User: The target is a CRISPR-associated protein from Poribacteria bacterium, possibly one domain of it.

Target: MHIGLCEGRHEIKQNNGEALDGFIFSQVENPMDFLNHFAVASAFFAKIKECTLYVTGLTTLLTATLLAAEKAGVESLILMHYDRESGNYVPQDVSPLL

Starting nanobody, numbered sequentially: QVQLVESGGGLVQAGGSLRLSCAASGFTSGIAAGHWYRQAPGKEREWVAAIFVPNDLTHYADSVKGRFTISRDNAKNTVYLQMNSLKPEDTAVYYCNVLFISSGGEVLDYWGQGTQVTVSS

Advisor: Every structure and effect here comes from computer prediction, with nothing measured in a lab.

User: The binder's G30 has no steady contact, and its N55 hydrogen-bonds to the backbone of target F23. Judge the G30E, N55I mutant: does binding drop?

Advisor: Yes, predicted binding drops, with no reliable pose. Isoleucine's side chain cannot hydrogen-bond, which may matter, though G30E could also contribute.

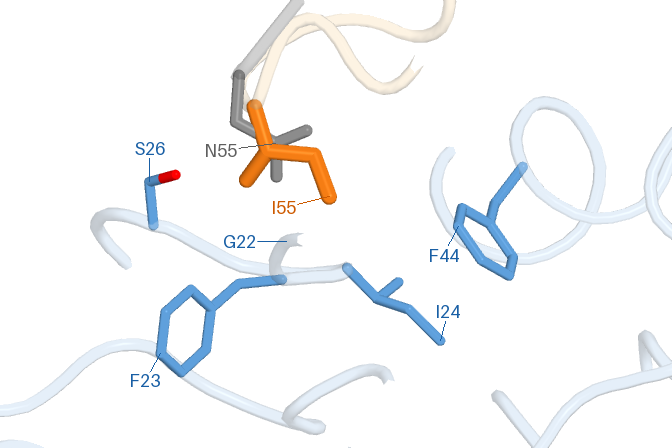
N55I overlaid on the reference pose near F23, with the old side chain gray, the new orange and target residues blue. Here and below, any dashes link polar atoms that lie close in one sampled model; the text follows the consensus of the predictions, so the two can differ.

User: H59 rests against the target's M1, and L99 against its A43. Should I prioritize H59L with L99Y?

Advisor: No, predicted binding falls, and the placement is uncertain. Tyrosine may be too bulky beside A43, but neither replacement is isolated.

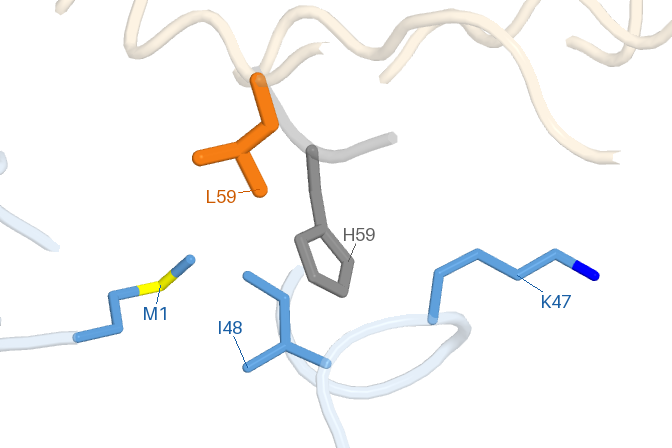
H59L with target M1, K47 and I48.

User: G105, in CDR3, grazes the target's L35 and A39. How does G105R compare with the reference, still the starting design?

Advisor: It far outperforms it in predicted affinity and becomes the reference. R105 forms a salt bridge with target D33 and lies against L35 and N36, probably filling space glycine left empty. Binder N55 also gains packing with target F23.

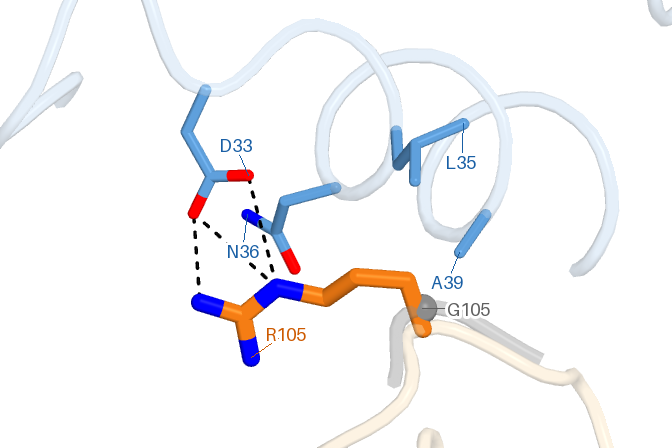
G105R with target D33, L35, N36 and A39.

User: F52, in CDR2, contacts the target's I24, A43 and F44, while L99 meets A43. Say what F52L with L99E does to the interaction.

Advisor: It loosens the modelled interaction greatly, leaving no dependable pose. Losing a ring and putting charge against a nonpolar surface could both hurt.

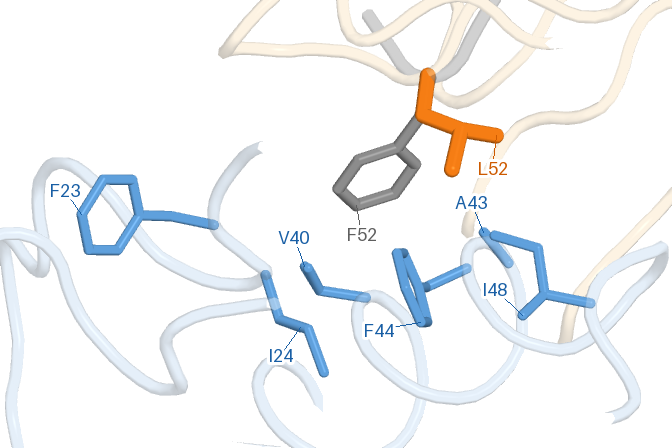
F52L overlaid on the reference pose near target I24, A43 and F44.

User: A32 brushes the target's A43, and L57 touches its M1, I3, D21 and F44. Would an A32V, L57Y mutant lose grip?

Advisor: No, its predicted grip stays about the same, so the reference stands. V32 settles against A43, while Y57 keeps its neighbors except F44. Both positions seem to have some spare room.

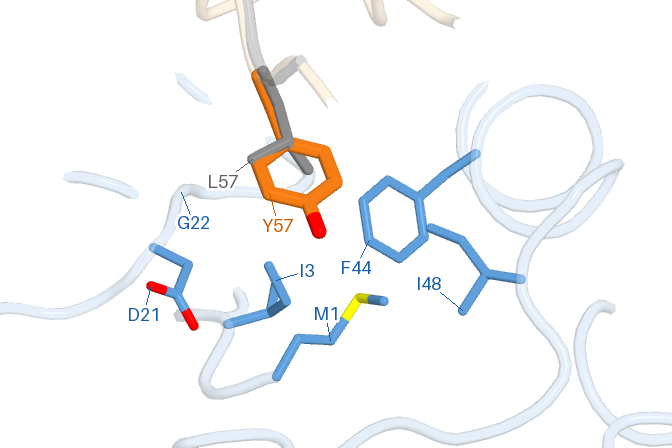
L57Y with target M1, I3, D21 and F44.

User: L57G removes that same leucine's side chain altogether. Up, down, or flat?

Advisor: Flat, in the prediction, and the reference stays. G57 only skims target D21 and G22. Binder Y37 loses its hydrogen bond to target K47 and F52 shifts contacts, but binder T58 gains a backbone hydrogen bond with D21, which may compensate.

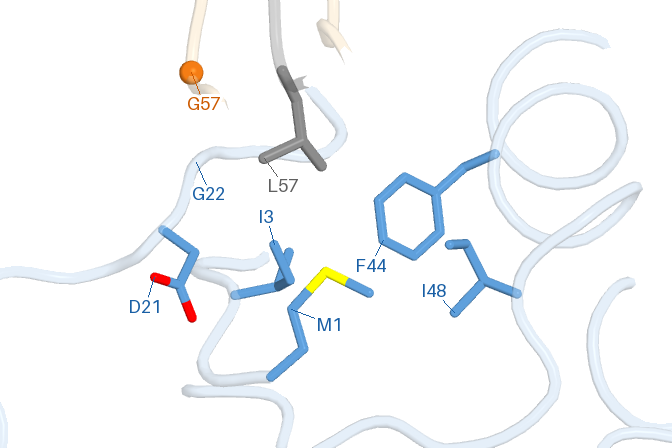
L57G with target I3, D21 and G22.

User: N55 bonds to and leans on target F23, and L57 still meets M1, I3, D21 and F44. Judge N55I with L57M: does binding drop?

Advisor: Yes, it is predicted to drop. I55 touches target G22 and F23 without the hydrogen bond, and M57 loses D21. Since position 57 tolerates tyrosine and glycine, the missing bond is the likelier cause.

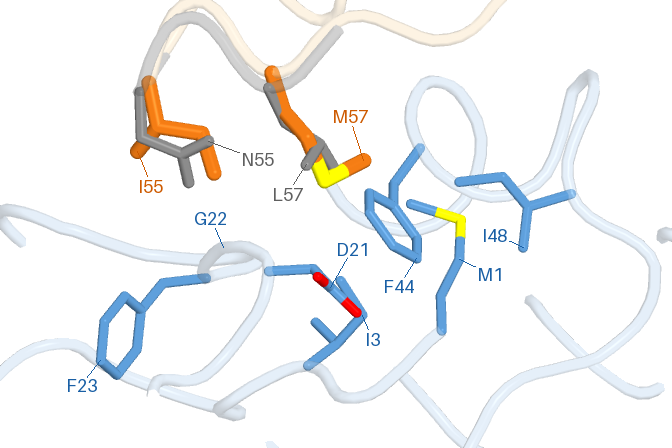
L57M and N55I with target D21, G22 and F23.

User: H35, in CDR1, lies against the target's K47. Should I prioritize H35I?

Advisor: No, predicted binding falls steeply, with no trustworthy pose. Histidine's flat, polar ring probably suits the lysine better than a branched hydrocarbon does.

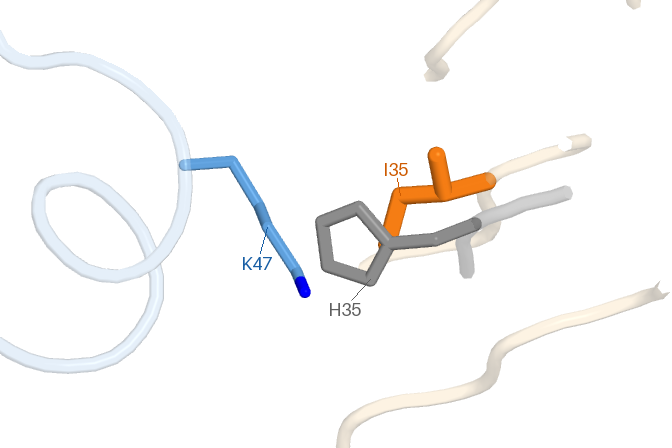
H35I with target K47.

User: F52 sits on target I24, A43 and F44, and R105 pairs with D33 beside L35 and N36. How does F52L with R105H compare?

Advisor: It falls far short of the reference in predicted affinity, and its position is unresolved. Histidine probably cannot maintain the salt bridge, but F52L alone might explain the loss.

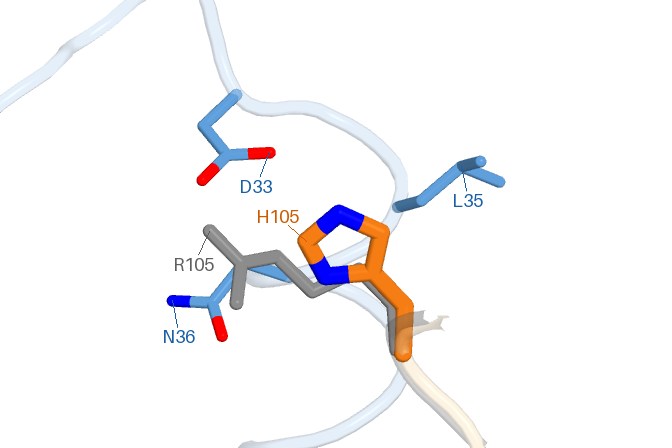
R105H with target D33, L35 and N36.

User: F52 and L57 both touch the target's F44. Say what F52E with L57D does.

Advisor: It weakens the predicted interaction sharply, and no clear pose emerges. The new acids would face a largely nonpolar patch and could repel target D21.

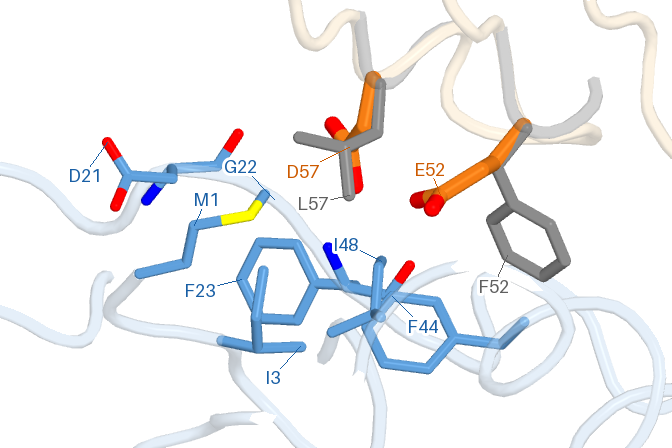
F52E and L57D overlaid on the reference pose near target D21 and F44.

User: A32 only just reaches target A43. Would A32F lose grip?

Advisor: Yes, its modelled grip loosens. F32 contacts target V40 instead. Valine is tolerated here alongside L57Y, so the ring may simply be too large.

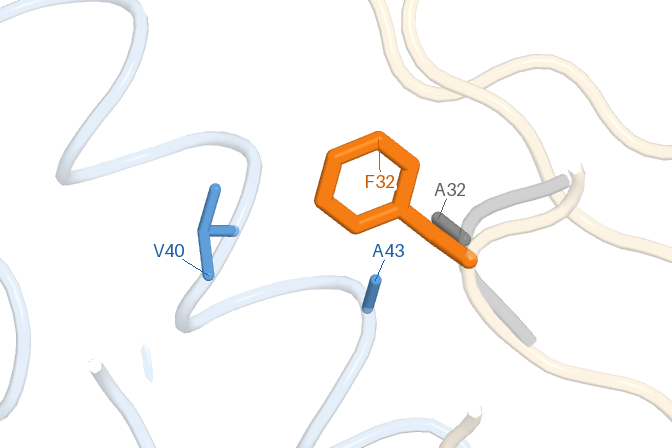
A32F with target V40 and A43.

User: V107, in CDR3, rests on the target's A39. Up, down, or flat after V107D?

Advisor: Far down, by prediction, with no settled pose. Burying a charge against alanine's methyl group is probably costly.

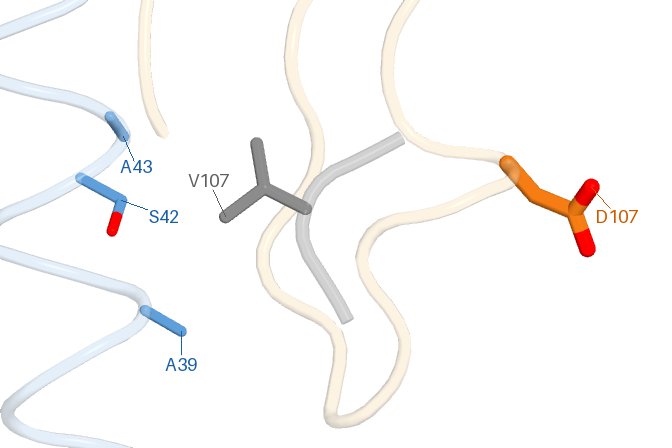
V107D overlaid on the reference pose near target A39, S42 and A43.

User: Judge F52L alone, replacing the ring that meets target I24, A43 and F44: does binding drop?

Advisor: Yes, predicted binding plunges, and the pose is unreliable. This replacement could account for both earlier losses involving it. Leucine is nonpolar too, so the ring's size and shape seem to matter.

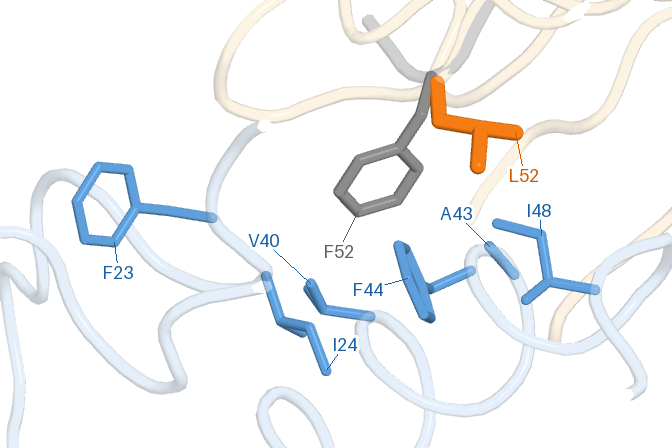
F52L overlaid on the reference pose near target I24, F44 and I48.

User: L57 adjoins target M1, I3, D21 and F44, and R105 pairs with D33. Should I prioritize L57R with R105I?

Advisor: No, predicted binding falls heavily, without a credible pose. Arginine may sit poorly among nonpolar neighbors, and isoleucine gives up reach and charge at 105. Either could be responsible.

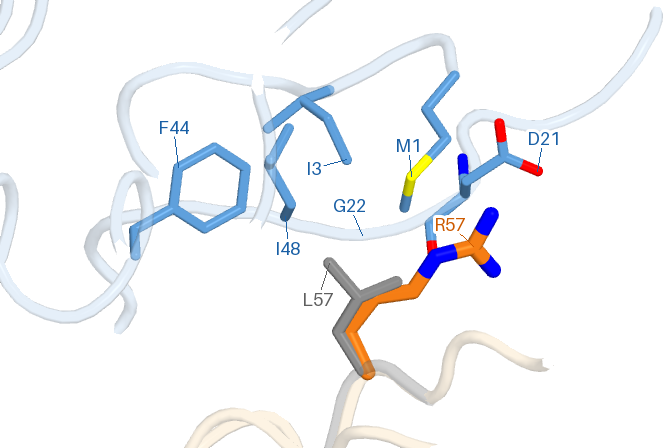
L57R overlaid on the reference pose near target M1, I3 and D21.

User: N55 bonds to target F23, while R105 engages D33, L35 and N36. How does N55S with R105Y compare?

Advisor: It outperforms the reference in predicted affinity and takes its place. S55 keeps the backbone hydrogen bond, and Y105 covers L35 and N36 without a salt bridge, suggesting that packing can suffice there. Binder F52 trades target I24 and A43 for I48, and binder Y37 loses its bond to K47. Neither replacement can take sole credit.

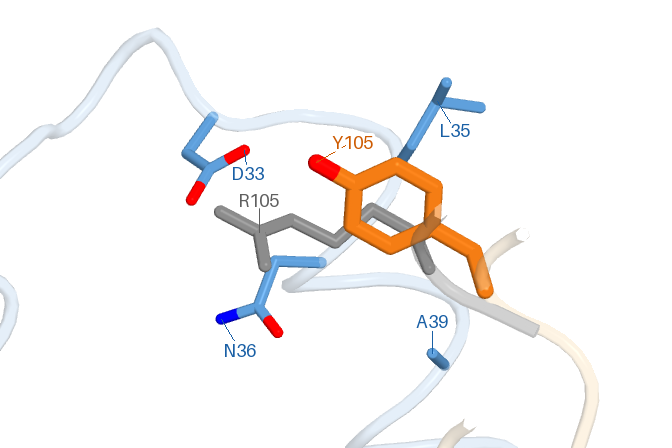
R105Y with target D33, L35, N36 and A39.

User: N97 has a glancing contact with target K47, and I101 lies on A39 and V40. Say what N97R with I101V does.

Advisor: It loosens the computed interaction greatly, leaving the placement in doubt. Arginine might repel K47, and the shorter valine might leave a gap.

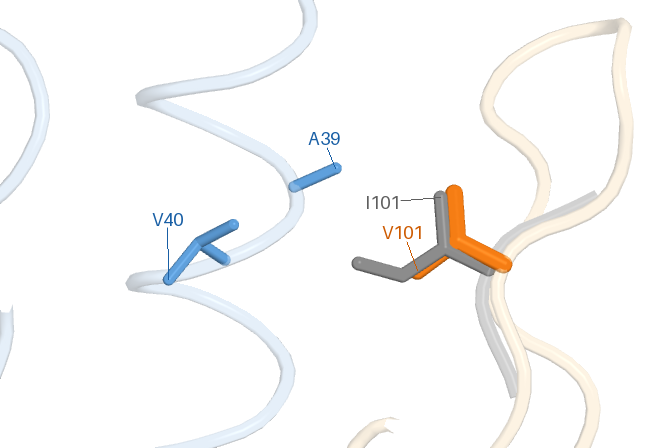
I101V overlaid on the reference pose near target A39 and V40.

User: P54 skims target I24, S26 and V40, and S55 bonds to F23. Would P54V with S55I lose grip?

Advisor: Yes, its predicted grip loosens a great deal. V54 remains marginal, I55 touches F23 without bonding, and binder L57 loses target G22 and F44. Every mutant with I55 fares worse, which points to the hydrogen bond, though each has a second replacement.

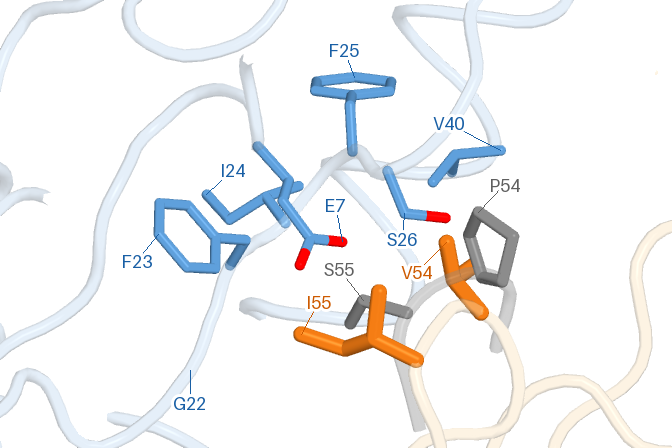
S55I and P54V with target F23, I24, S26 and V40.

User: S102 has no consistent contact, and Y105 covers target L35 and N36. Up, down, or flat after S102G with Y105G?

Advisor: Down, in the model. G102 still has no steady partner, and G105 merely grazes L35 and A39. Lost packing is the likely reason, although added loop flexibility may contribute.

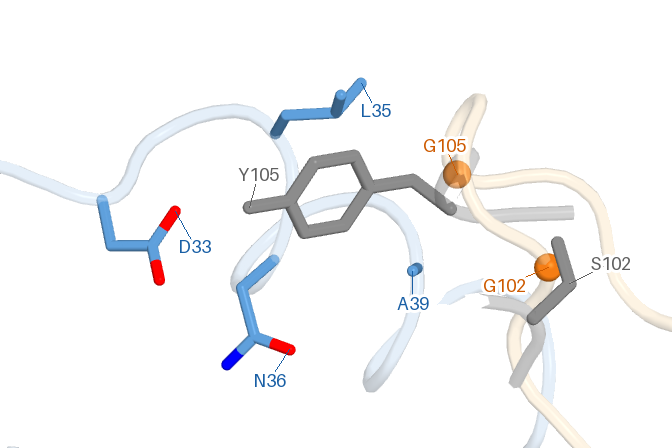
Y105G and S102G with target L35, N36 and A39.

User: P54 still lies loosely by target I24, S26 and V40, with S55 bonded to F23. Judge P54N with S55T: does binding drop?

Advisor: No, predicted binding climbs, making this the reference. N54 adds a hydrogen bond to the backbone of I24. T55 keeps the bond to F23 and also contacts target F25 and S26. Both plausibly help secure this target loop, but their shares are unknown.

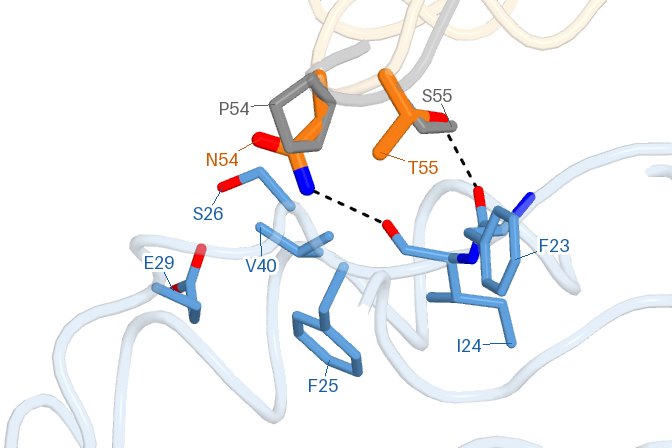
S55T and P54N with target F23, I24, F25 and S26.

User: Which design is best overall, and what does this target want?

Advisor: The best carries P54N, N55T and G105Y, and is predicted to bind far better than the start, with a confidently modelled interface.

Final nanobody: QVQLVESGGGLVQAGGSLRLSCAASGFTSGIAAGHWYRQAPGKEREWVAAIFVNTDLTHYADSVKGRFTISRDNAKNTVYLQMNSLKPEDTAVYYCNVLFISSGYEVLDYWGQGTQVTVSS

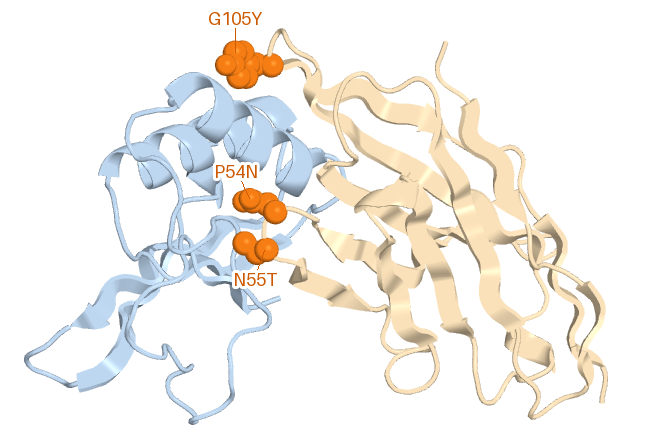
The final complex, with target pale blue, binder pale orange and side chains that differ from the start as orange spheres.

The predictions favor compact polar side chains at binder positions 54 and 55, hydrogen-bonding to the backbone of target I24 and F23. They favor phenylalanine at 52 against target F44 and I48, and histidine at 35 against target K47, which also forms a salt bridge with binder D109.

In CDR3, they favor a large side chain at 105, tyrosine or arginine, over target L35 and N36. Nonpolar L99, I101 and V107 cover the target helix from A39 to A43, though only V107 is changed in isolation. Position 57 is forgiving about size.

They argue against leucine at 52, isoleucine at 35, phenylalanine at 32 and aspartate at 107. On evidence from paired replacements only, they also disfavor isoleucine at 55 and charges at 52, 57, 97 or 99.